# Design review: a minibinder against a deazaflavin-dependent oxidoreductase

The target is a nitroreductase family deazaflavin-dependent oxidoreductase from an Actinomycetes bacterium, possibly a single domain of it.

Target sequence: MAFADFEQALSNANQVDLTTVGRVSGEENSRPVWFVQEGETVYLLPVGGSDSQWYKNIVKTPDIRLGARGGEYSARGTPVTDRAKVDEIVDRFRSKYGHRDVEAYYPKRDVAVEVPPPA

The 67-residue starting binder: DEEDEEREVNRMMFFLMRFLEKFDPDDDGPTEENRRKYEILTQIYRDYYRTGNAEELRREFEAFLQQ

In silico complex, binder last:
């Protein structure tokens, strides 16, 4: 699948399929996650912040896949720990998913994950 | 209608996000019960991702919650 087609699929999507490698099991694990886009870059917000299992998986093994119906995109996830940048990402989540839901579902908003477009 | 179905699916996907996190086997000290729940929830998600069958998703998710 061409990246442009995948990017277009995400623009209409509420969730993306995230596949990470389990840091203990070594097995691939997939789950739906919320996301926002900034240009061609995708940002993810772990539900438990830096305590989230899939965040810790990415810290150990940054190679991930993002999936939408019709295809997958192999990428690398990079931790975002700069507070100002995390706050900007959280504001984008508030705009997409609503302030109330973001406050309720992301009690620890200390990190995010940046997923850049292909080089 | 399609908007009501989409909202219901989105709500169930959000609960799956939370439950898969809660029962993740890579958590320190996983139990047999957590592994079983994780496997069930993973299968529910994979079936929906493969088929798009929202009625089956709802039925299976509701059955999981009753246990």
């Amino acid at each position: 699948m061409a990246f442009a087609d995948f990017e277009q699929a995400l623009s209409n999507a509420n969730q993306v399929d995230l596949t990470t490698v389990g840091r203990v099991s070594g097995e691939e694990n997939s789950r739906p996650v919320w996301f926002v886009q900034e240009g061609e870059t995708v940002y993810l917000l772990p539900v438990g912040g830096s305590d989230s299992q899939w965040y810790k998986n990415i810290v150990k093994t940054p190679d991930i896949r993002l999936g939408a119906r019709g295809g997958e995109y192999s990428a690398r996830g990079t931790p975002v720990t700069d507070r100002a940048k995390v706050d900007e990402i959280v504001d984008r989540f508030r705009s997409k998913y609503g302030h109330r839901d973001v406050e309720a579902y992301y009690p620890k908003r200390d990190v995010a994950v940046e997923v850049p477009p292909p080089a | 209608d399609e908007e009501d179905e989409e909202r219901e699916v989105n709500r169930m996907m959000f609960f799956l996000m939370r439950f898969l996190e809660k029962f993740d086997p890579d958590d320190d000290g996983p139990t047999e019960e957590n592994r079983r729940k994780y496997e069930i929830l993973t299968q529910i998600y994979r079936d929906y991702y493969r088929t798009g069958n929202a009625e089956e998703l709802r039925r299976e998710f509701e059955a999981f919650l009753q246990q």

The site centres on the target strand from Asn29 to Val33, bordered by Asp17, Trp34, Tyr105 and the segments Gly22 to Ser25 and Val47 to Trp54. The binder meets it with two helices and their acidic connecting loop. All structures and effects on binding described here are computed, not measured. Each mutant is compared with the parent sequence, meaning the best design up to that point.

## Helix 1 and the connecting loop

M13I scores below the parent sequence. Binder Met13 lies against target Gln15 and Pro32, whereas isoleucine reaches only Pro32, and binder Asn10 loses its contacts too. The shorter, branched side chain probably spans this patch less well.

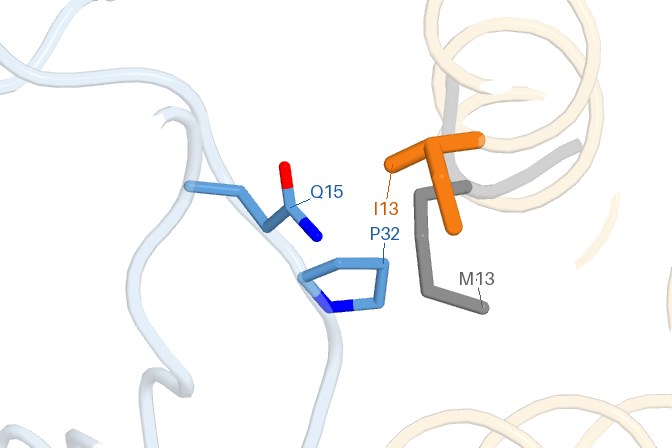
M13I beside target Gln15 and Pro32, with the old side chain gray, the new one orange and target residues blue. The close-ups each come from a single predicted structure, whose polar contacts are dashed; the text follows the consensus of the predictions, so the two can differ.

E21L/Y48E comes out far behind in the prediction. Binder Glu21 had formed a salt bridge with target Arg31 and hydrogen bonds to Ser52 and Gln53, while the backbone of binder Tyr48 bonded to target Arg69. The mutant cannot be placed reliably. Leucine's inability to make those polar contacts is a plausible cause, though the substitutions are not separated.

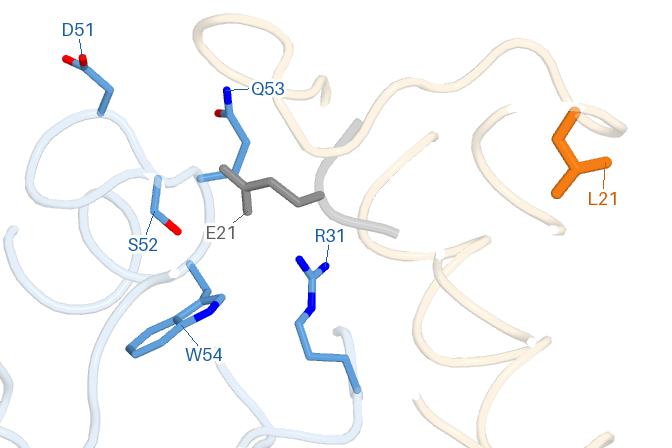
E21L laid onto the parent's pose, near target Arg31, Ser52 and Gln53.

D26E is expected to enhance affinity and is carried forward. Binder Asp26 already touches the target's Gly22 to Ser25 segment, but glutamate hydrogen-bonds to the backbone of Arg23, Val24 and Ser25, as well as the Ser25 side chain. The extra methylene seems to seat the carboxylate better among the backbone amides.

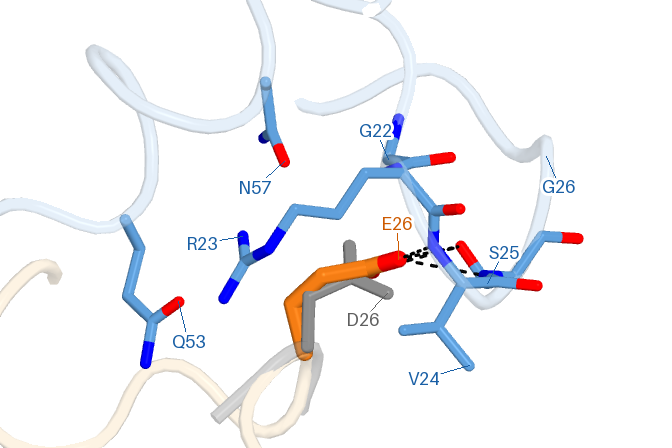
D26E with target Gly22, Arg23, Val24 and Ser25.

## Helix 2 and the Arg31 region

With Y45V/Y49R, the modelled interface deteriorates sharply, and no dependable pose emerges. Binder Tyr45 had hydrogen-bonded to target Asp17 and covered Ser30, Arg31 and Pro32, with binder Tyr49 also resting on that aspartate. Removing both rings probably strips helix 2 of most of its footing.

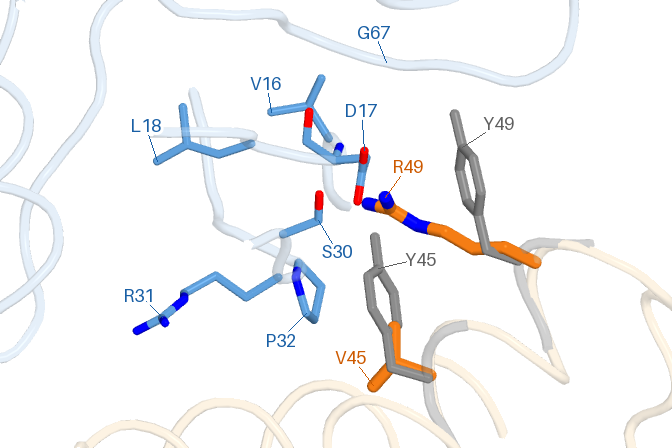
Y45V/Y49R superimposed on the parent's pose, by target Asp17, Ser30, Arg31 and Pro32.

E21D is expected to reduce affinity. The shorter binder acid gains hydrogen bonds around target Val47, Gly48, Ser52 and Trp54 but gives up the salt bridge to Arg31, and binder Tyr38 loses its bond to the same arginine. In this background, the gains apparently fail to cover the losses.

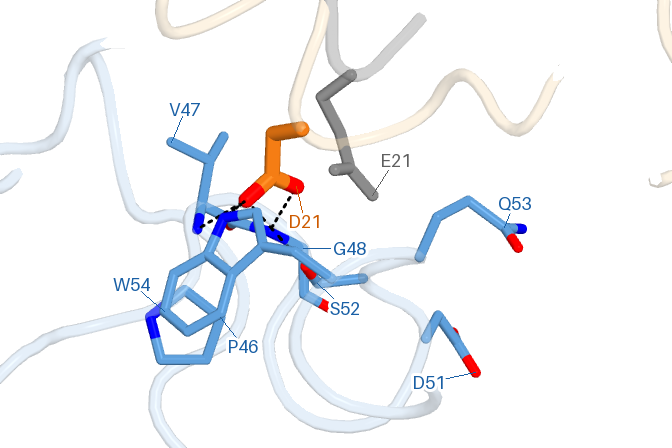
E21D among target Val47, Gly48, Ser52 and Trp54.

T42Q scores level with the parent sequence and is not kept. Binder Thr42 has no lasting contact, while glutamine reaches the backbone of target Ser30. This hydrogen bond may merely replace one to water.

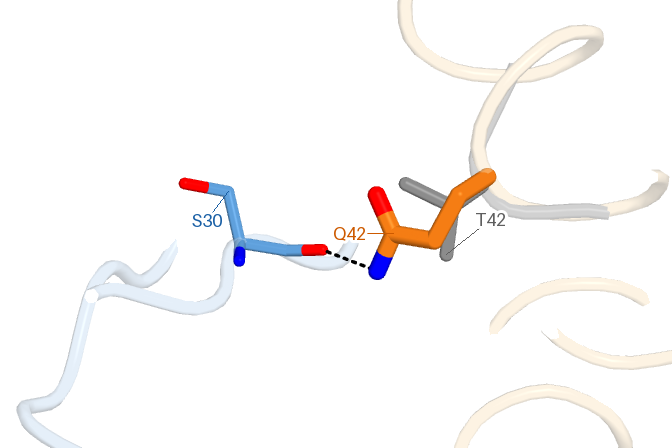
T42Q next to target Ser30.

## Helix 1 along Pro32, Trp34 and Tyr105

The prediction puts F14Y/D27N behind. Like phenylalanine, binder Tyr14 contacts target Trp34 and Tyr105, and it adds a bond to the Tyr105 backbone. Binder Asn27 bonds to target Gln53, which the aspartate only grazed, while binder Glu26 loses its packing against target Arg23. These mostly added contacts do not explain the decline.

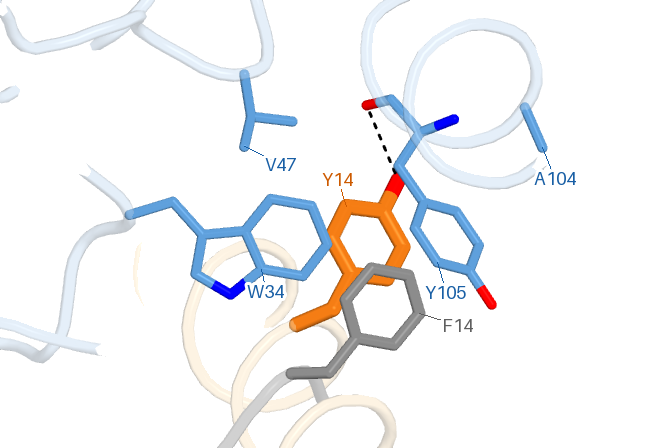
F14Y with target Trp34, Val47 and Tyr105.

D1S/F14L scores above the parent sequence, and both substitutions join D26E. Binder residue 1 makes no steady contact in either form. Leu14 retains target Trp34 and Tyr105 as partners, while binder Leu16 now meets target Pro32 and binder Glu21 meets target Trp54. A smaller nonpolar side chain may let the helix settle closer, but a contribution from Ser1 cannot be excluded.

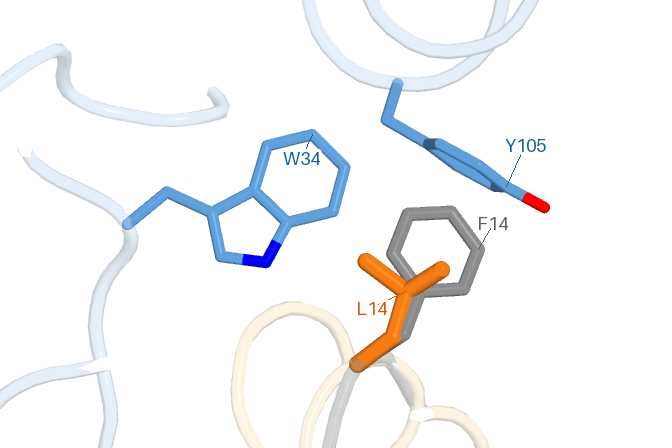
F14L beside target Trp34 and Tyr105.

The modelled interface deteriorates with E6R/M13I. Binder Arg6 only brushes target Asn14, where glutamate had no stable contact. Binder Ile13 keeps both target Gln15 and Pro32 this time, but the newly gained contacts of binder Leu16 and Glu21 disappear. This agrees with M13I alone, although Arg6 may share responsibility.

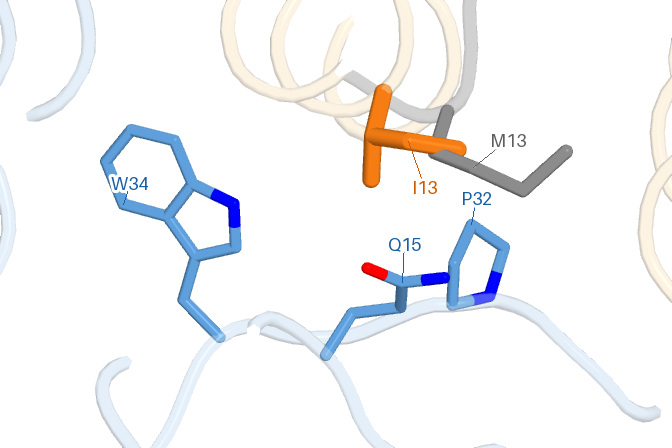
M13I near target Gln15, Pro32 and Trp34.

R18I/E21D comes out ahead in the prediction and becomes the parent sequence. Binder Ile18 lies against target Tyr105, as arginine did. Binder Asp21 drops the salt bridge to target Arg31, touches Val47 and keeps a bond to Ser52. Since E21D alone scored lower earlier, a nonpolar partner for the Tyr105 ring may supply the gain, or the intervening D1S/F14L may change how aspartate fits.

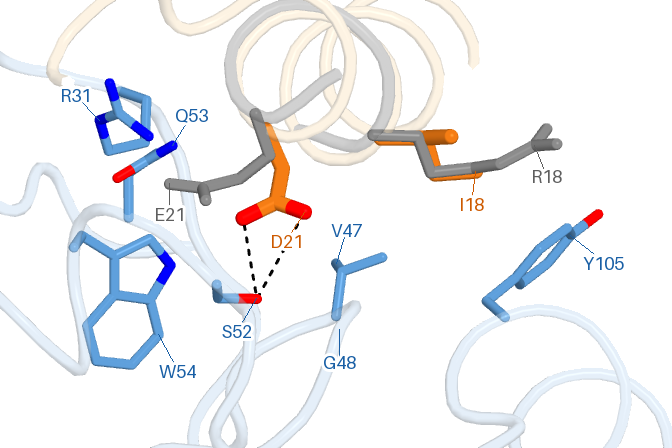
R18I/E21D with target Arg31, Val47, Ser52 and Tyr105.

## The central strand and its flanks

L16I/Y45S scores far below the parent sequence. Binder residue 16 still contacts target Pro32. Binder Ser45 also touches that proline but loses the tyrosine's bond to target Asp17 and its cover of Asp17, Ser30 and Arg31. The missing ring is the likelier cause, consistent with Y45V/Y49R, though neither mutant isolates it.

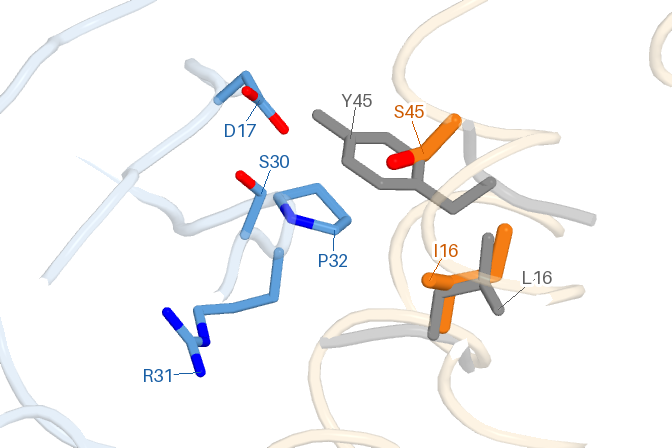
L16I/Y45S by target Asp17, Ser30, Arg31 and Pro32.

D21K/D27E is expected to reduce affinity greatly, and the mutant has no trustworthy placement. In the parent sequence, binder Asp21 bonds to target Ser52, and binder Asp27 engages target Arg23 and Gln53. Lysine would bring positive charge near target Arg31, so repulsion is a reasonable suspicion.

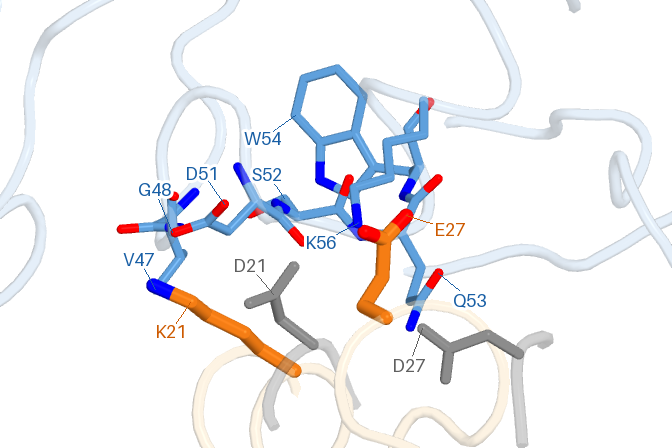
D21K/D27E laid onto the parent's pose, near target Ser52, Gln53 and Lys56.

L14Q/Y48H falls behind in the prediction. Binder Gln14 keeps leucine's neighbours, target Trp34 and Tyr105, and adds a hydrogen bond to the latter. Binder His48 loses a marginal contact with target Arg69. As with tyrosine at binder position 14, burying a polar group may cost more than its bond returns, but both mutants carry a second substitution.

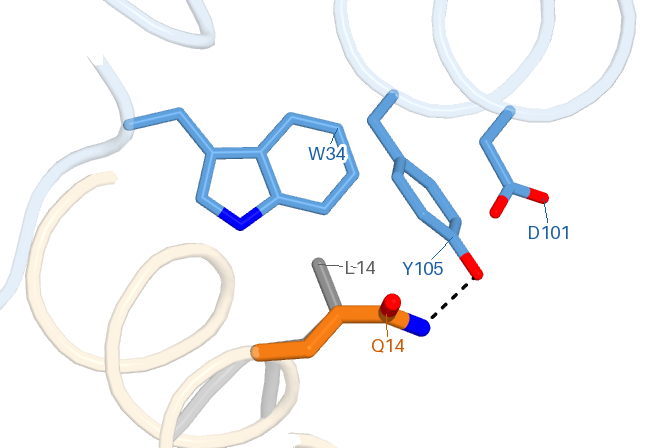
L14Q with target Trp34, Asp101 and Tyr105.

F15Q leaves predicted affinity essentially unchanged and is not adopted. Neither side chain at binder position 15 steadily touches the target, which probably accounts for the tolerance.

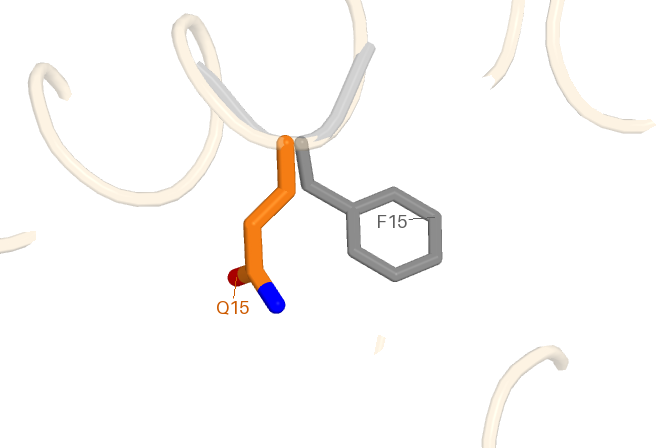
F15Q, with no target residue close enough to draw.

## The acidic residues in and beside the loop

D21E/D27E scores about even with the parent sequence, which is retained. Binder Glu21 regains the salt bridge to target Arg31 but leaves Val47, and binder residue 27 switches its salt bridge from target Arg23 to Lys56. These exchanges appear to balance. This mutant differs from D21K/D27E only at position 21, which ties that earlier drop to the lysine.

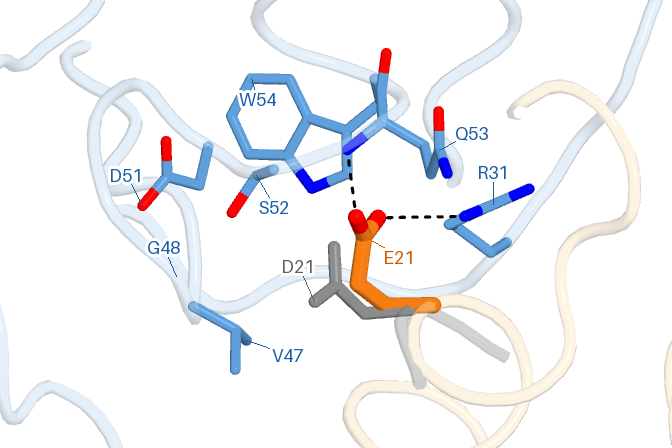
D21E among target Arg31, Val47, Ser52 and Gln53.

With D24M, the modelled interface deteriorates severely. Binder Asp24 forms a salt bridge with target Arg31, whereas methionine simply rests against Asn29, Gln53 and Trp54. The bonds from binder Tyr38 to target Arg31 and from binder Asp27 to target Gln53 also go. Extra packing seems a poor exchange for pairing the arginine's charge.

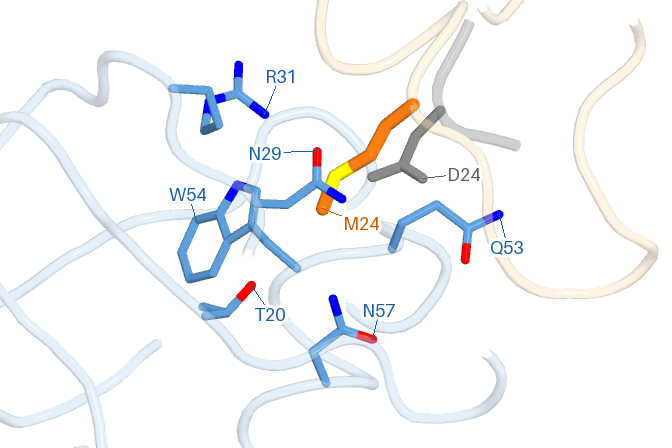
D24M with target Asn29, Arg31, Gln53 and Trp54.

## The interface as a whole

The best design is D1S/F14L/R18I/E21D/D26E. It scores far above the starting binder, and its interface is predicted with confidence.

Its sequence: SEEDEEREVNRMMLFLMIFLDKFDPEDDGPTEENRRKYEILTQIYRDYYRTGNAEELRREFEAFLQQ

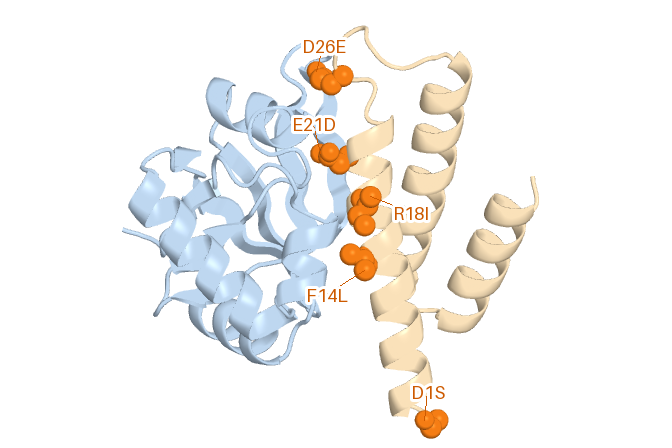
The whole final complex, with the target pale blue, the binder pale orange and side chains that differ from the start as orange spheres.

The predictions favor a binder with acids in and beside its loop. Binder Asp24 pairs with target Arg31, and glutamate at binder position 26 suits the target's Arg23 to Ser25 backbone better than aspartate. Binder position 21 takes either acid, with the preference depending on the surrounding sequence.

On the binder's helix 1, they favor nonpolar side chains: unbranched Met13 over target Pro32, and Leu14 and Ile18 at the target's Trp34 and Tyr105 patch, although each of the latter two arrived with another substitution. On helix 2, binder Tyr45 appears central, covering the target strand while bonding to target Asp17. Binder Met17, Leu20 and Tyr38 also contact that strand but remain untested.

The modelled results argue against methionine at binder position 24, lysine and probably leucine at 21, and isoleucine at 13. Less directly, they discourage small residues at 45 and polar groups at 14. An added hydrogen bond is not in itself a reason to expect tighter binding.